# Side-chain replacements in an antibody Fv modelled against uracil-DNA glycosylase

The target was uracil-DNA glycosylase from Zoogloeaceae.

Target sequence: MTNQDTAHAPDCKACAHYYITHDPTFPYGCRRLGFKTRRQPAQDVLASSGLPCMMFEPKGRRAGGRSGGG

Starting Fv, numbered sequentially along each chain: VH: EVQLVQSGAEVKKPGESLKISCKGSGYNFAGHLIGWVRQMPGKGLEWMGIIYPDSSDIRYSPSFQGQVTISADKSISTAYLQWSSLKASDTAMYYCARTNLANLAIDFWGQGTLVTVSS VL: DIQMTQSPSSLSASVGDRVTITCRASQSVSNNLNWYQQKPGKAPKLLIYAASNLQSGVPSRFSGSGSGTDFTLTISSLQPEDFATYYCQQVYERPYTFGQGTKVEVK

A model of the two together, with the target as the first chain:
Amino acid sequence: MTNQDTAHAPDCKACAHYYITHDPTFPYGCRRLGFKTRRQPAQDVLASSGLPCMMFEPKGRRAGGRSGGG
Amino acid sequence: EVQLVQSGAEVKKPGESLKISCKGSGYNFAGHLIGWVRQMPGKGLEWMGIIYPDSSDIRYSPSFQGQVTISADKSISTAYLQWSSLKASDTAMYYCARTNLANLAIDFWGQGTLVTVSS
Amino acid sequence: DIQMTQSPSSLSASVGDRVTITCRASQSVSNNLNWYQQKPGKAPKLLIYAASNLQSGVPSRFSGSGSGTDFTLTISSLQPEDFATYYCQQVYERPYTFGQGTKVEVK
């Protein structure tokens, strides 16, 4: 029953390590992993390891949070 | 089955160049991290650096930055560790290390390549 | 760089003993700590990832605990094949440093 957390894998856009690279071939990046990716880094993490990312750190959020949307 | 097969042992003299290899099989090589770990005779493990072959991003330990070159050729599923001018202090066992993207654990190790540098 | 200090550096034990090895980080590494076993002449083998998760194929007598700066590897009942050197490794920030190792020897 380990790794049921795949349904709860964190969104890279909410992670402190996530950034946009402006490289059209590798548009996404993770500063923690130290590399650029073709897809959201979490997708590559899951595809290669079969596990969700275990290194997520939330961005600092303003008081009041984000309003809806998604 | 995942395998990492390293090139054979090397006996070299100081000042010579060397490139050792690590061929991965049984998995998607380009989409996994490959690192290198040094173990000097009778000593512990030292993390040297890591490459993501798909993007060719490389990160070195500060202790090894400028001392070695890490590279990969994803078309033949092979990572490399290279010296332009070996020193006697480079005598060690060198392991390639498949590093899990989710937790950065080394889940598969090559068999090691012994490099001996002596005059 | 984050320093990883293992205790003890070596220990002597008998088959059947409960063995405890500790690893301390110079700053918090959260749960980003892995444990490896290395036998003489062999490559290391992953035992535990993310402080407490048992790697597939590793016997259940091995367990890991801790978070932050203090971590423990426990072997509940030492077997003959467990005489080896054990290393912790933090993967919180590069360089991903190893502890100096703990040698578990036959008493």

Every structure and binding outcome described here came from prediction, and none from measurement.

## 1. Heavy-chain positions 59 and 102

With histidine in place of heavy-chain Arg59 and tyrosine in place of heavy-chain Ala102, the Fv was predicted to bind better than the starting design. In CDR-H2, His59 lay against target Gly34 and hydrogen-bonded to its backbone, as arginine had. In CDR-H3, Ala102 had touched target Leu51 and shared a backbone hydrogen bond with target Met54. Tyrosine gave up that bond but spread across target Val45, Leu51, Pro52 and Met54, while light-chain Tyr49 and Ala50 lost their contacts with this patch. Covering these nonpolar residues with a ring may have helped, although the replacements were not tested separately. Both entered the baseline, the best design so far.

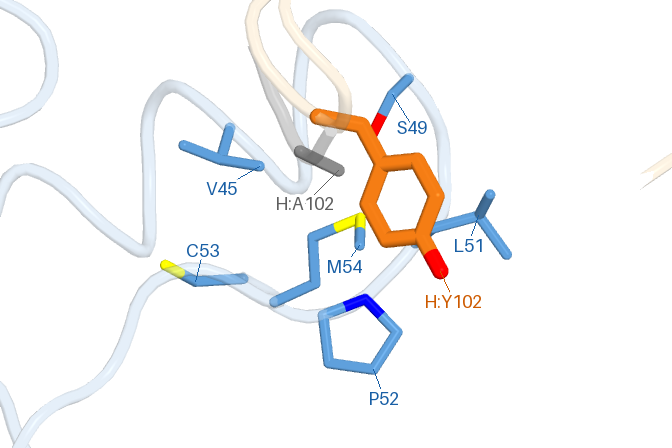
Tyrosine (orange) is shown in place of heavy-chain Ala102 (gray), with target residues in blue, including Val45, Leu51, Pro52 and Met54. These views use one predicted model apiece and draw its polar contacts as dashes; the description keeps to bonds found in a majority of the models.

## 2. Heavy-chain position 57 and light-chain position 91

Glutamine in place of heavy-chain Asp57, together with threonine in place of light-chain Val91, came out far behind the baseline in the prediction. Gln57, in CDR-H2, still touched target Phe35 and Lys36 and bonded to the Lys36 backbone. Thr91, in CDR-L3, kept the main-chain hydrogen bond to target Arg32. Nearby contacts shifted, with heavy-chain Leu101 moving from target Phe35 to target Leu33, but nothing clearly explained so large a loss. Neither replacement was kept.

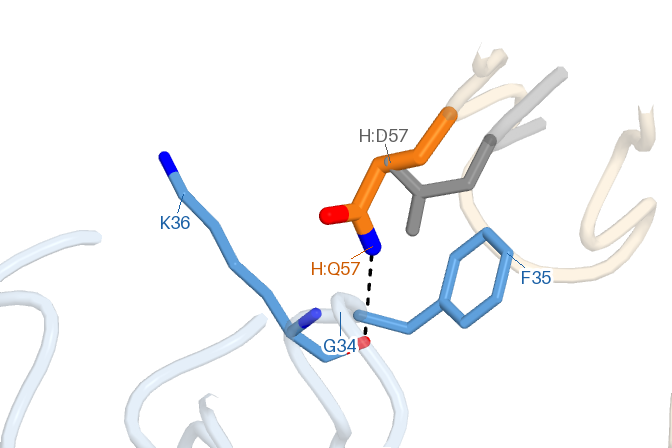
Glutamine is shown in place of heavy-chain Asp57, beside target Gly34, Phe35 and Lys36.

## 3. Heavy-chain positions 57 and 102

A design carrying glutamate in place of heavy-chain Asp57 and histidine in place of heavy-chain Tyr102 was a much poorer predicted binder. Glu57 retained the bond to the target Lys36 backbone but no longer nestled against that residue. His102 formed hydrogen bonds with the backbone of target Pro52 and Met54, yet lost touch with target Val45. The bonds from heavy-chain Tyr52 to target Asp44 and from light-chain Arg94 to target Arg31 also disappeared. The new polar contacts may not have repaid these losses, though either replacement could have been responsible. Both were discarded.

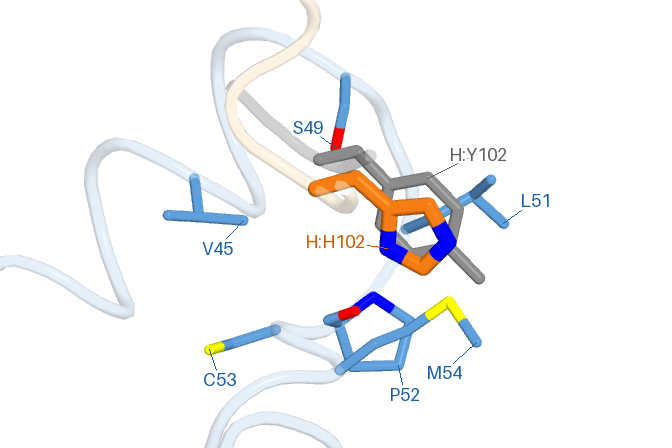
Histidine is shown in place of heavy-chain Tyr102, near target Val45, Leu51, Pro52 and Met54.

## 4. Heavy-chain position 57

Serine in place of heavy-chain Asp57, made alone, was computed to be favorable. Serine lost aspartate's close fit against target Lys36 but preserved the bond to its backbone and the contact with target Phe35. Elsewhere, light-chain Tyr92 gained a main-chain bond to target Arg32. A small, neutral hydroxyl side chain plausibly served this spot without the cost of stripping water from a carboxylate beside a phenyl ring. Ser57 joined the baseline.

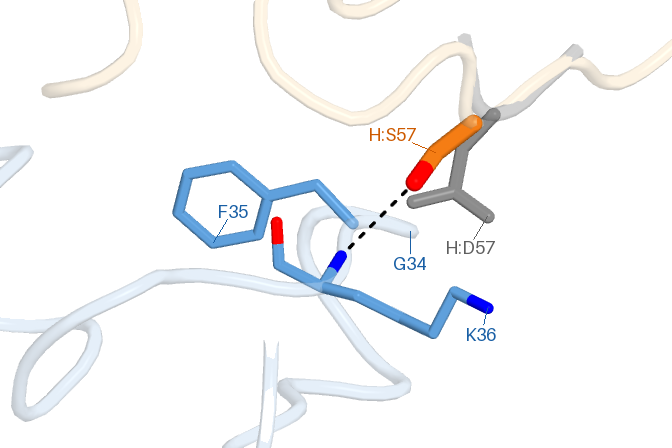
Serine is shown in place of heavy-chain Asp57, beside target Gly34, Phe35 and Lys36.

## 5. Heavy-chain position 33

Phenylalanine in place of heavy-chain Leu33 gave a design expected to be a stronger binder. In the baseline, this CDR-H1 leucine had only grazed the target's own Leu33, whereas the ring rested against both target Leu33 and Phe35. The larger hydrophobic side chain probably filled space that leucine had left open. Phe33 was carried forward.

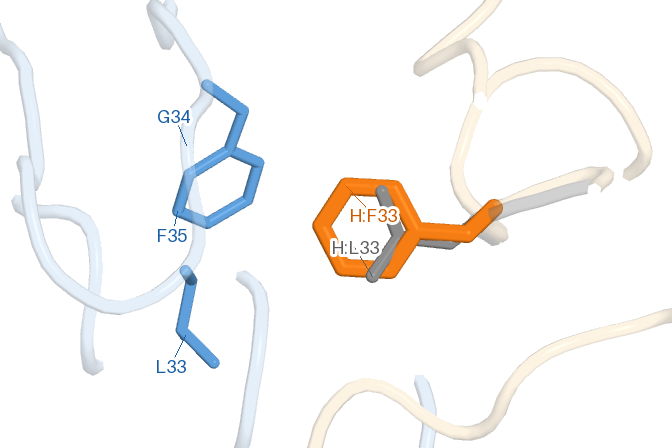
Phenylalanine is shown in place of heavy-chain Leu33, beside target Leu33, Gly34 and Phe35.

## 6. Heavy-chain position 54

Predicted binding was about the same with alanine in place of heavy-chain Asp54. The CDR-H2 aspartate had leaned on target Phe26 and formed a salt bridge with target Arg38, while alanine merely brushed Phe26. Heavy-chain Lys74, in the framework, also ceased to lie near the like-charged Arg38. Relief of that repulsion may have offset the lost bridge, or the bridge may have been worth little. The baseline kept Asp54.

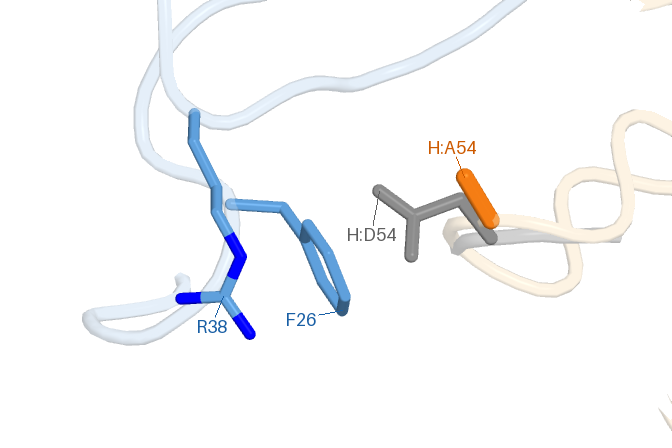
Alanine is shown in place of heavy-chain Asp54, near target Phe26 and Arg38.

## 7. Heavy-chain positions 52 and 102

With arginine in place of both heavy-chain Tyr52 and heavy-chain Tyr102, the Fv was predicted to bind far worse. Arg52, in CDR-H2, kept tyrosine's contact with target Phe35 and added a salt bridge to target Asp44. Arg102 still reached target Val45, Leu51 and Met54, touched target Ser49, and exchanged packing against target Pro52 for a bond to its backbone. Placing positive charges against largely nonpolar surfaces may have cost more than these bonds returned. The loss could not be divided between the replacements, and both were dropped.

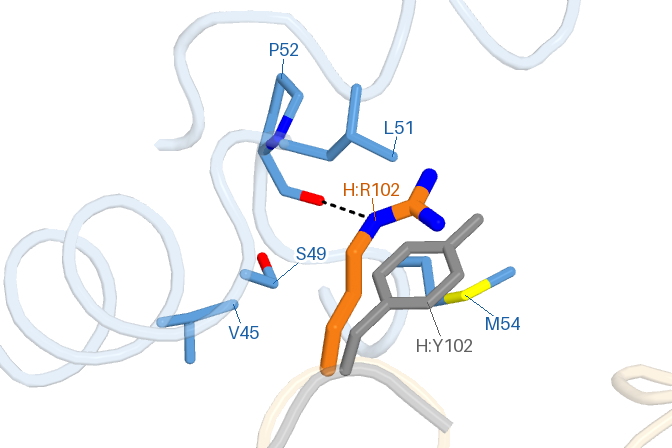
Arginine is shown in place of heavy-chain Tyr102, near target Val45, Ser49, Leu51, Pro52 and Met54.

## 8. Heavy-chain position 102 and light-chain position 92

Phenylalanine in place of heavy-chain Tyr102, combined with glutamate in place of light-chain Tyr92, came out level with the baseline in the prediction. Phe102 covered the same target residues as tyrosine, suggesting that the hydroxyl was dispensable. Glu92, in CDR-L3, kept the main-chain bond to target Arg32 and added a salt bridge, but light-chain Asn32 lost its hydrogen bond to that arginine. One polar partner may simply have displaced another, although opposing effects of the two replacements could not be excluded. Neither was adopted.

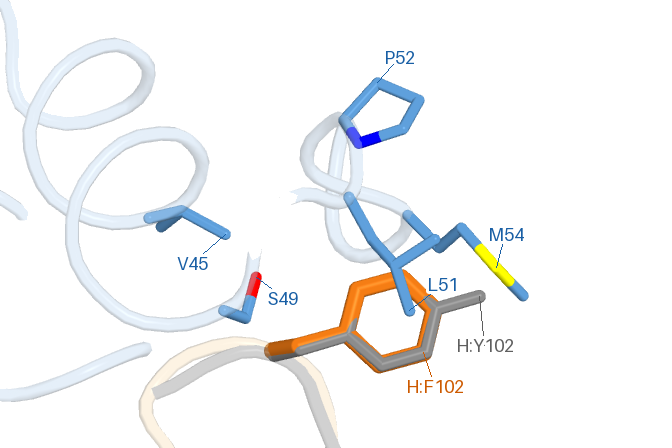
Phenylalanine is shown in place of heavy-chain Tyr102, near target Val45, Leu51, Pro52 and Met54.

## 9. Heavy-chain positions 52 and 57

Methionine in place of heavy-chain Tyr52 and leucine in place of heavy-chain Ser57 were jointly computed to be unfavorable. Both new side chains still touched target Phe35. Leucine, however, lacked serine's hydrogen bond to the target Lys36 backbone, and heavy-chain Ser55 lost its equivalent bond. Leaving that backbone without these partners, or removing the ring at position 52, could have accounted for the decline. The baseline stood.

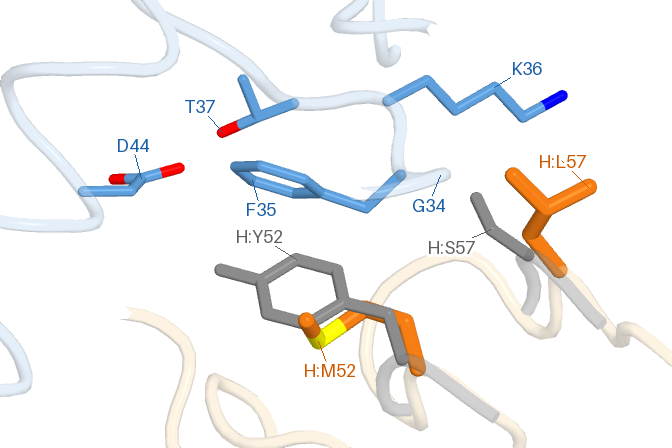
Methionine and leucine are shown in place of heavy-chain Tyr52 and Ser57, respectively, near target Phe35, Lys36 and Asp44.

## 10. Heavy-chain position 104

Glycine in place of heavy-chain Leu104 produced what was expected to be a much weaker binder. This CDR-H3 leucine had sat against target Leu33 and Met55, and glycine made no lasting contact with the target. Light-chain Asn32 and Val91 also lost their bonds to target Arg32, although light-chain Arg94 gained one to the target Leu33 backbone. Leucine thus appeared both to fill a hydrophobic site and to steady the neighboring polar contacts. It was retained.

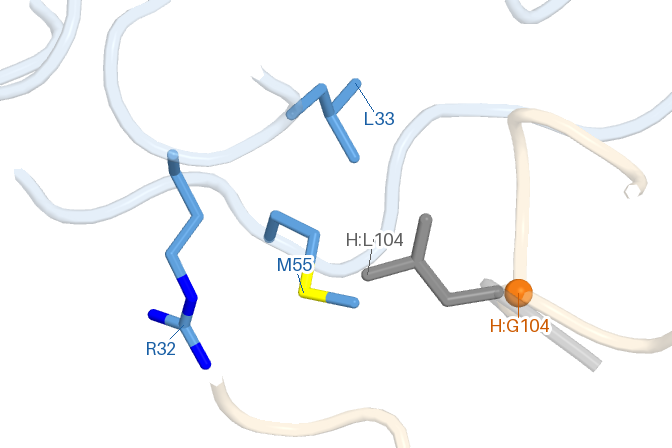
Glycine is shown in place of heavy-chain Leu104, near target Arg32, Leu33 and Met55.

## 11. Heavy-chain position 102

Glutamine in place of heavy-chain Tyr102 left predicted binding essentially unchanged. It maintained the contacts with target Val45, Leu51 and Met54, and bonded to the target Pro52 backbone instead of lying against that residue. Heavy-chain Leu101 additionally reached target Ser48. A ring therefore seemed unnecessary here, provided a neutral side chain could span the patch. Tyr102 stayed in the baseline.

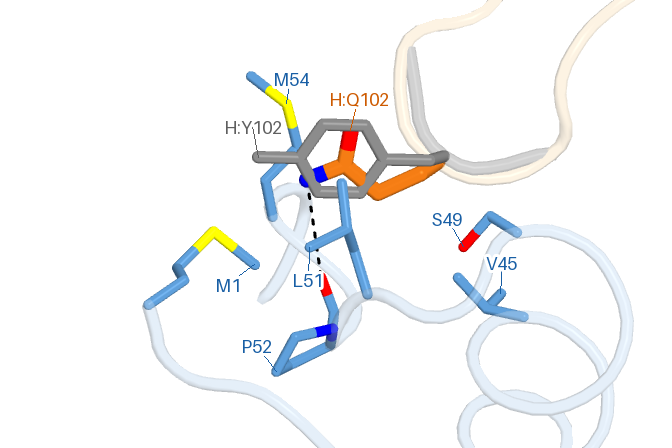
Glutamine is shown in place of heavy-chain Tyr102, near target Val45, Leu51, Pro52 and Met54.

## 12. Heavy-chain position 33

The design with tyrosine in place of heavy-chain Phe33 was a poorer predicted binder. The ring still met target Leu33 and Phe35, and the residue now hydrogen-bonded to the backbone of target Leu33 and Gly34. Burying the added hydroxyl may have carried a desolvation or steric penalty greater than the value of those bonds. Phe33 remained.

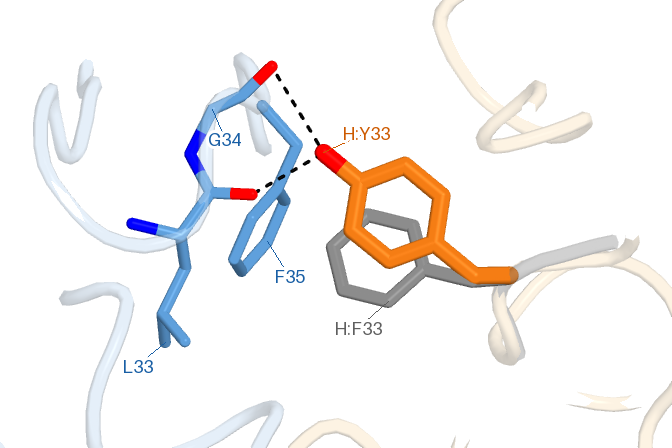
Tyrosine is shown in place of heavy-chain Phe33, beside target Leu33, Gly34 and Phe35.

## 13. Heavy-chain position 55

Asparagine in place of heavy-chain Ser55 came out behind in the prediction. Both residues, at this CDR-H2 position, touched target Phe26 and Lys36 and bonded to the Lys36 backbone. The contacts thus offered no explanation, and serine was kept.

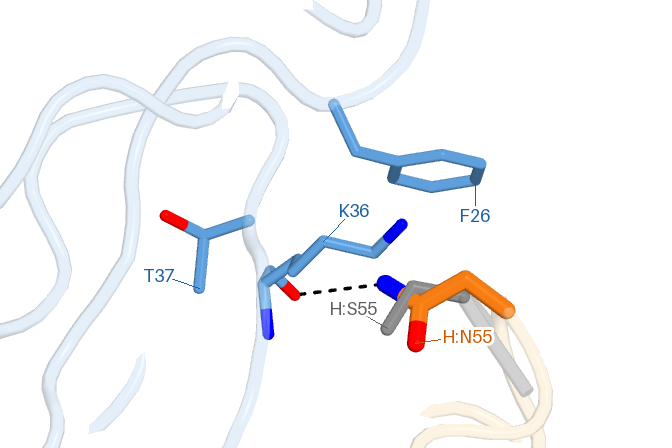
Asparagine is shown in place of heavy-chain Ser55, near target Phe26, Lys36 and Thr37.

## 14. Heavy-chain position 52

With lysine in place of heavy-chain Tyr52, the Fv was predicted to bind worse. Lysine still lay against target Phe35 but formed no salt bridge with target Asp44, and heavy-chain Asp54 lost its contacts with target Phe26 and Arg38. Because trial 6 had tolerated much the same loss at position 54, the likelier cause was the exchange of an aromatic partner for Phe35 for a flexible, charged chain. This reading also fitted the arginine and methionine designs. The baseline retained Tyr52.

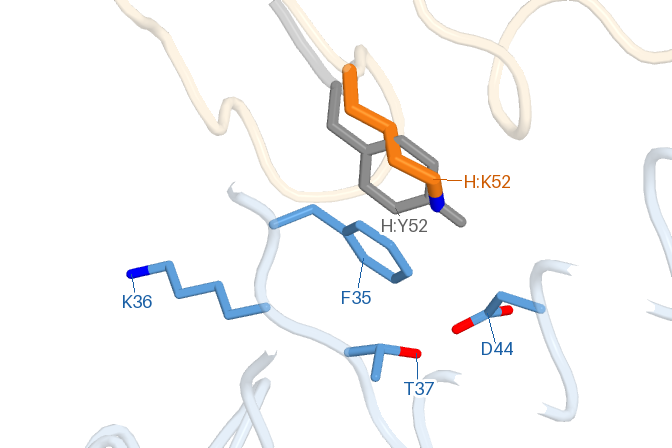
Lysine is shown in place of heavy-chain Tyr52, near target Phe35, Lys36, Thr37 and Asp44.

## 15. Heavy-chain position 54

Asparagine in place of heavy-chain Asp54 was computed to be roughly neutral. Like alanine, it gave up the salt bridge to target Arg38 and only skimmed target Phe26, while heavy-chain Lys74 again ceased to approach Arg38. The agreement suggested that the charge at position 54 brought little net benefit. The baseline was unchanged.

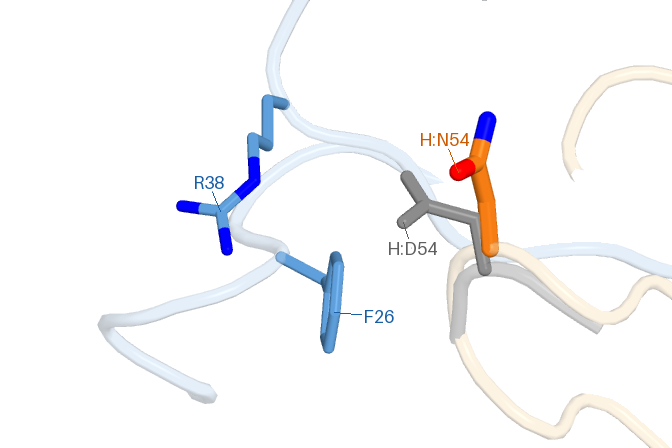
Asparagine is shown in place of heavy-chain Asp54, near target Phe26 and Arg38.

## The best design and the target's preferences

The best design was the one reached in trial 5, carrying heavy-chain Phe33, Ser57, His59 and Tyr102 with the original light chain. It was predicted to bind far better than the starting Fv, and its interface was modelled with confidence.

Final sequence: VH: EVQLVQSGAEVKKPGESLKISCKGSGYNFAGHFIGWVRQMPGKGLEWMGIIYPDSSSIHYSPSFQGQVTISADKSISTAYLQWSSLKASDTAMYYCARTNLYNLAIDFWGQGTLVTVSS VL: DIQMTQSPSSLSASVGDRVTITCRASQSVSNNLNWYQQKPGKAPKLLIYAASNLQSGVPSRFSGSGSGTDFTLTISSLQPEDFATYYCQQVYERPYTFGQGTKVEVK

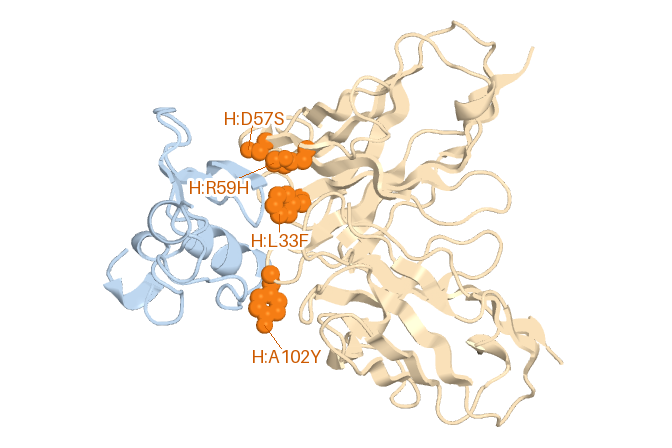
The whole final complex is shown with the target in pale blue, the Fv in pale orange and the side chains that differ from the start as orange spheres.

The predictions favored hydrophobic contact around target Leu33, Phe35 and Met55, supplied by phenylalanine at heavy-chain position 33, tyrosine at 52 and leucine at 104. Along the target backbone at Gly34 and Lys36, they favored small, neutral hydrogen-bonding serines at heavy-chain positions 55 and 57, with His59 alongside, though its own contribution was never isolated. Over target Val45, Leu51, Pro52 and Met54, heavy-chain position 102 suited a sizeable neutral side chain, with tyrosine, glutamine and probably phenylalanine serving comparably. Light-chain Asn32 and CDR-L3 supplied hydrogen bonds around target Arg32, while heavy-chain position 54 tolerated the loss of its charge.

In the heavy chain, the predictions argued against removing the side chain at 104, adding a hydroxyl to the ring at 33, and putting asparagine at 55 or lysine at 52. Longer side chains at 57, arginine or methionine at 52, and arginine or histidine at 102 were also suspect, although they fared poorly only in paired replacements. Extra hydrogen bonds and salt bridges were not, by themselves, a reliable route to better predicted binding.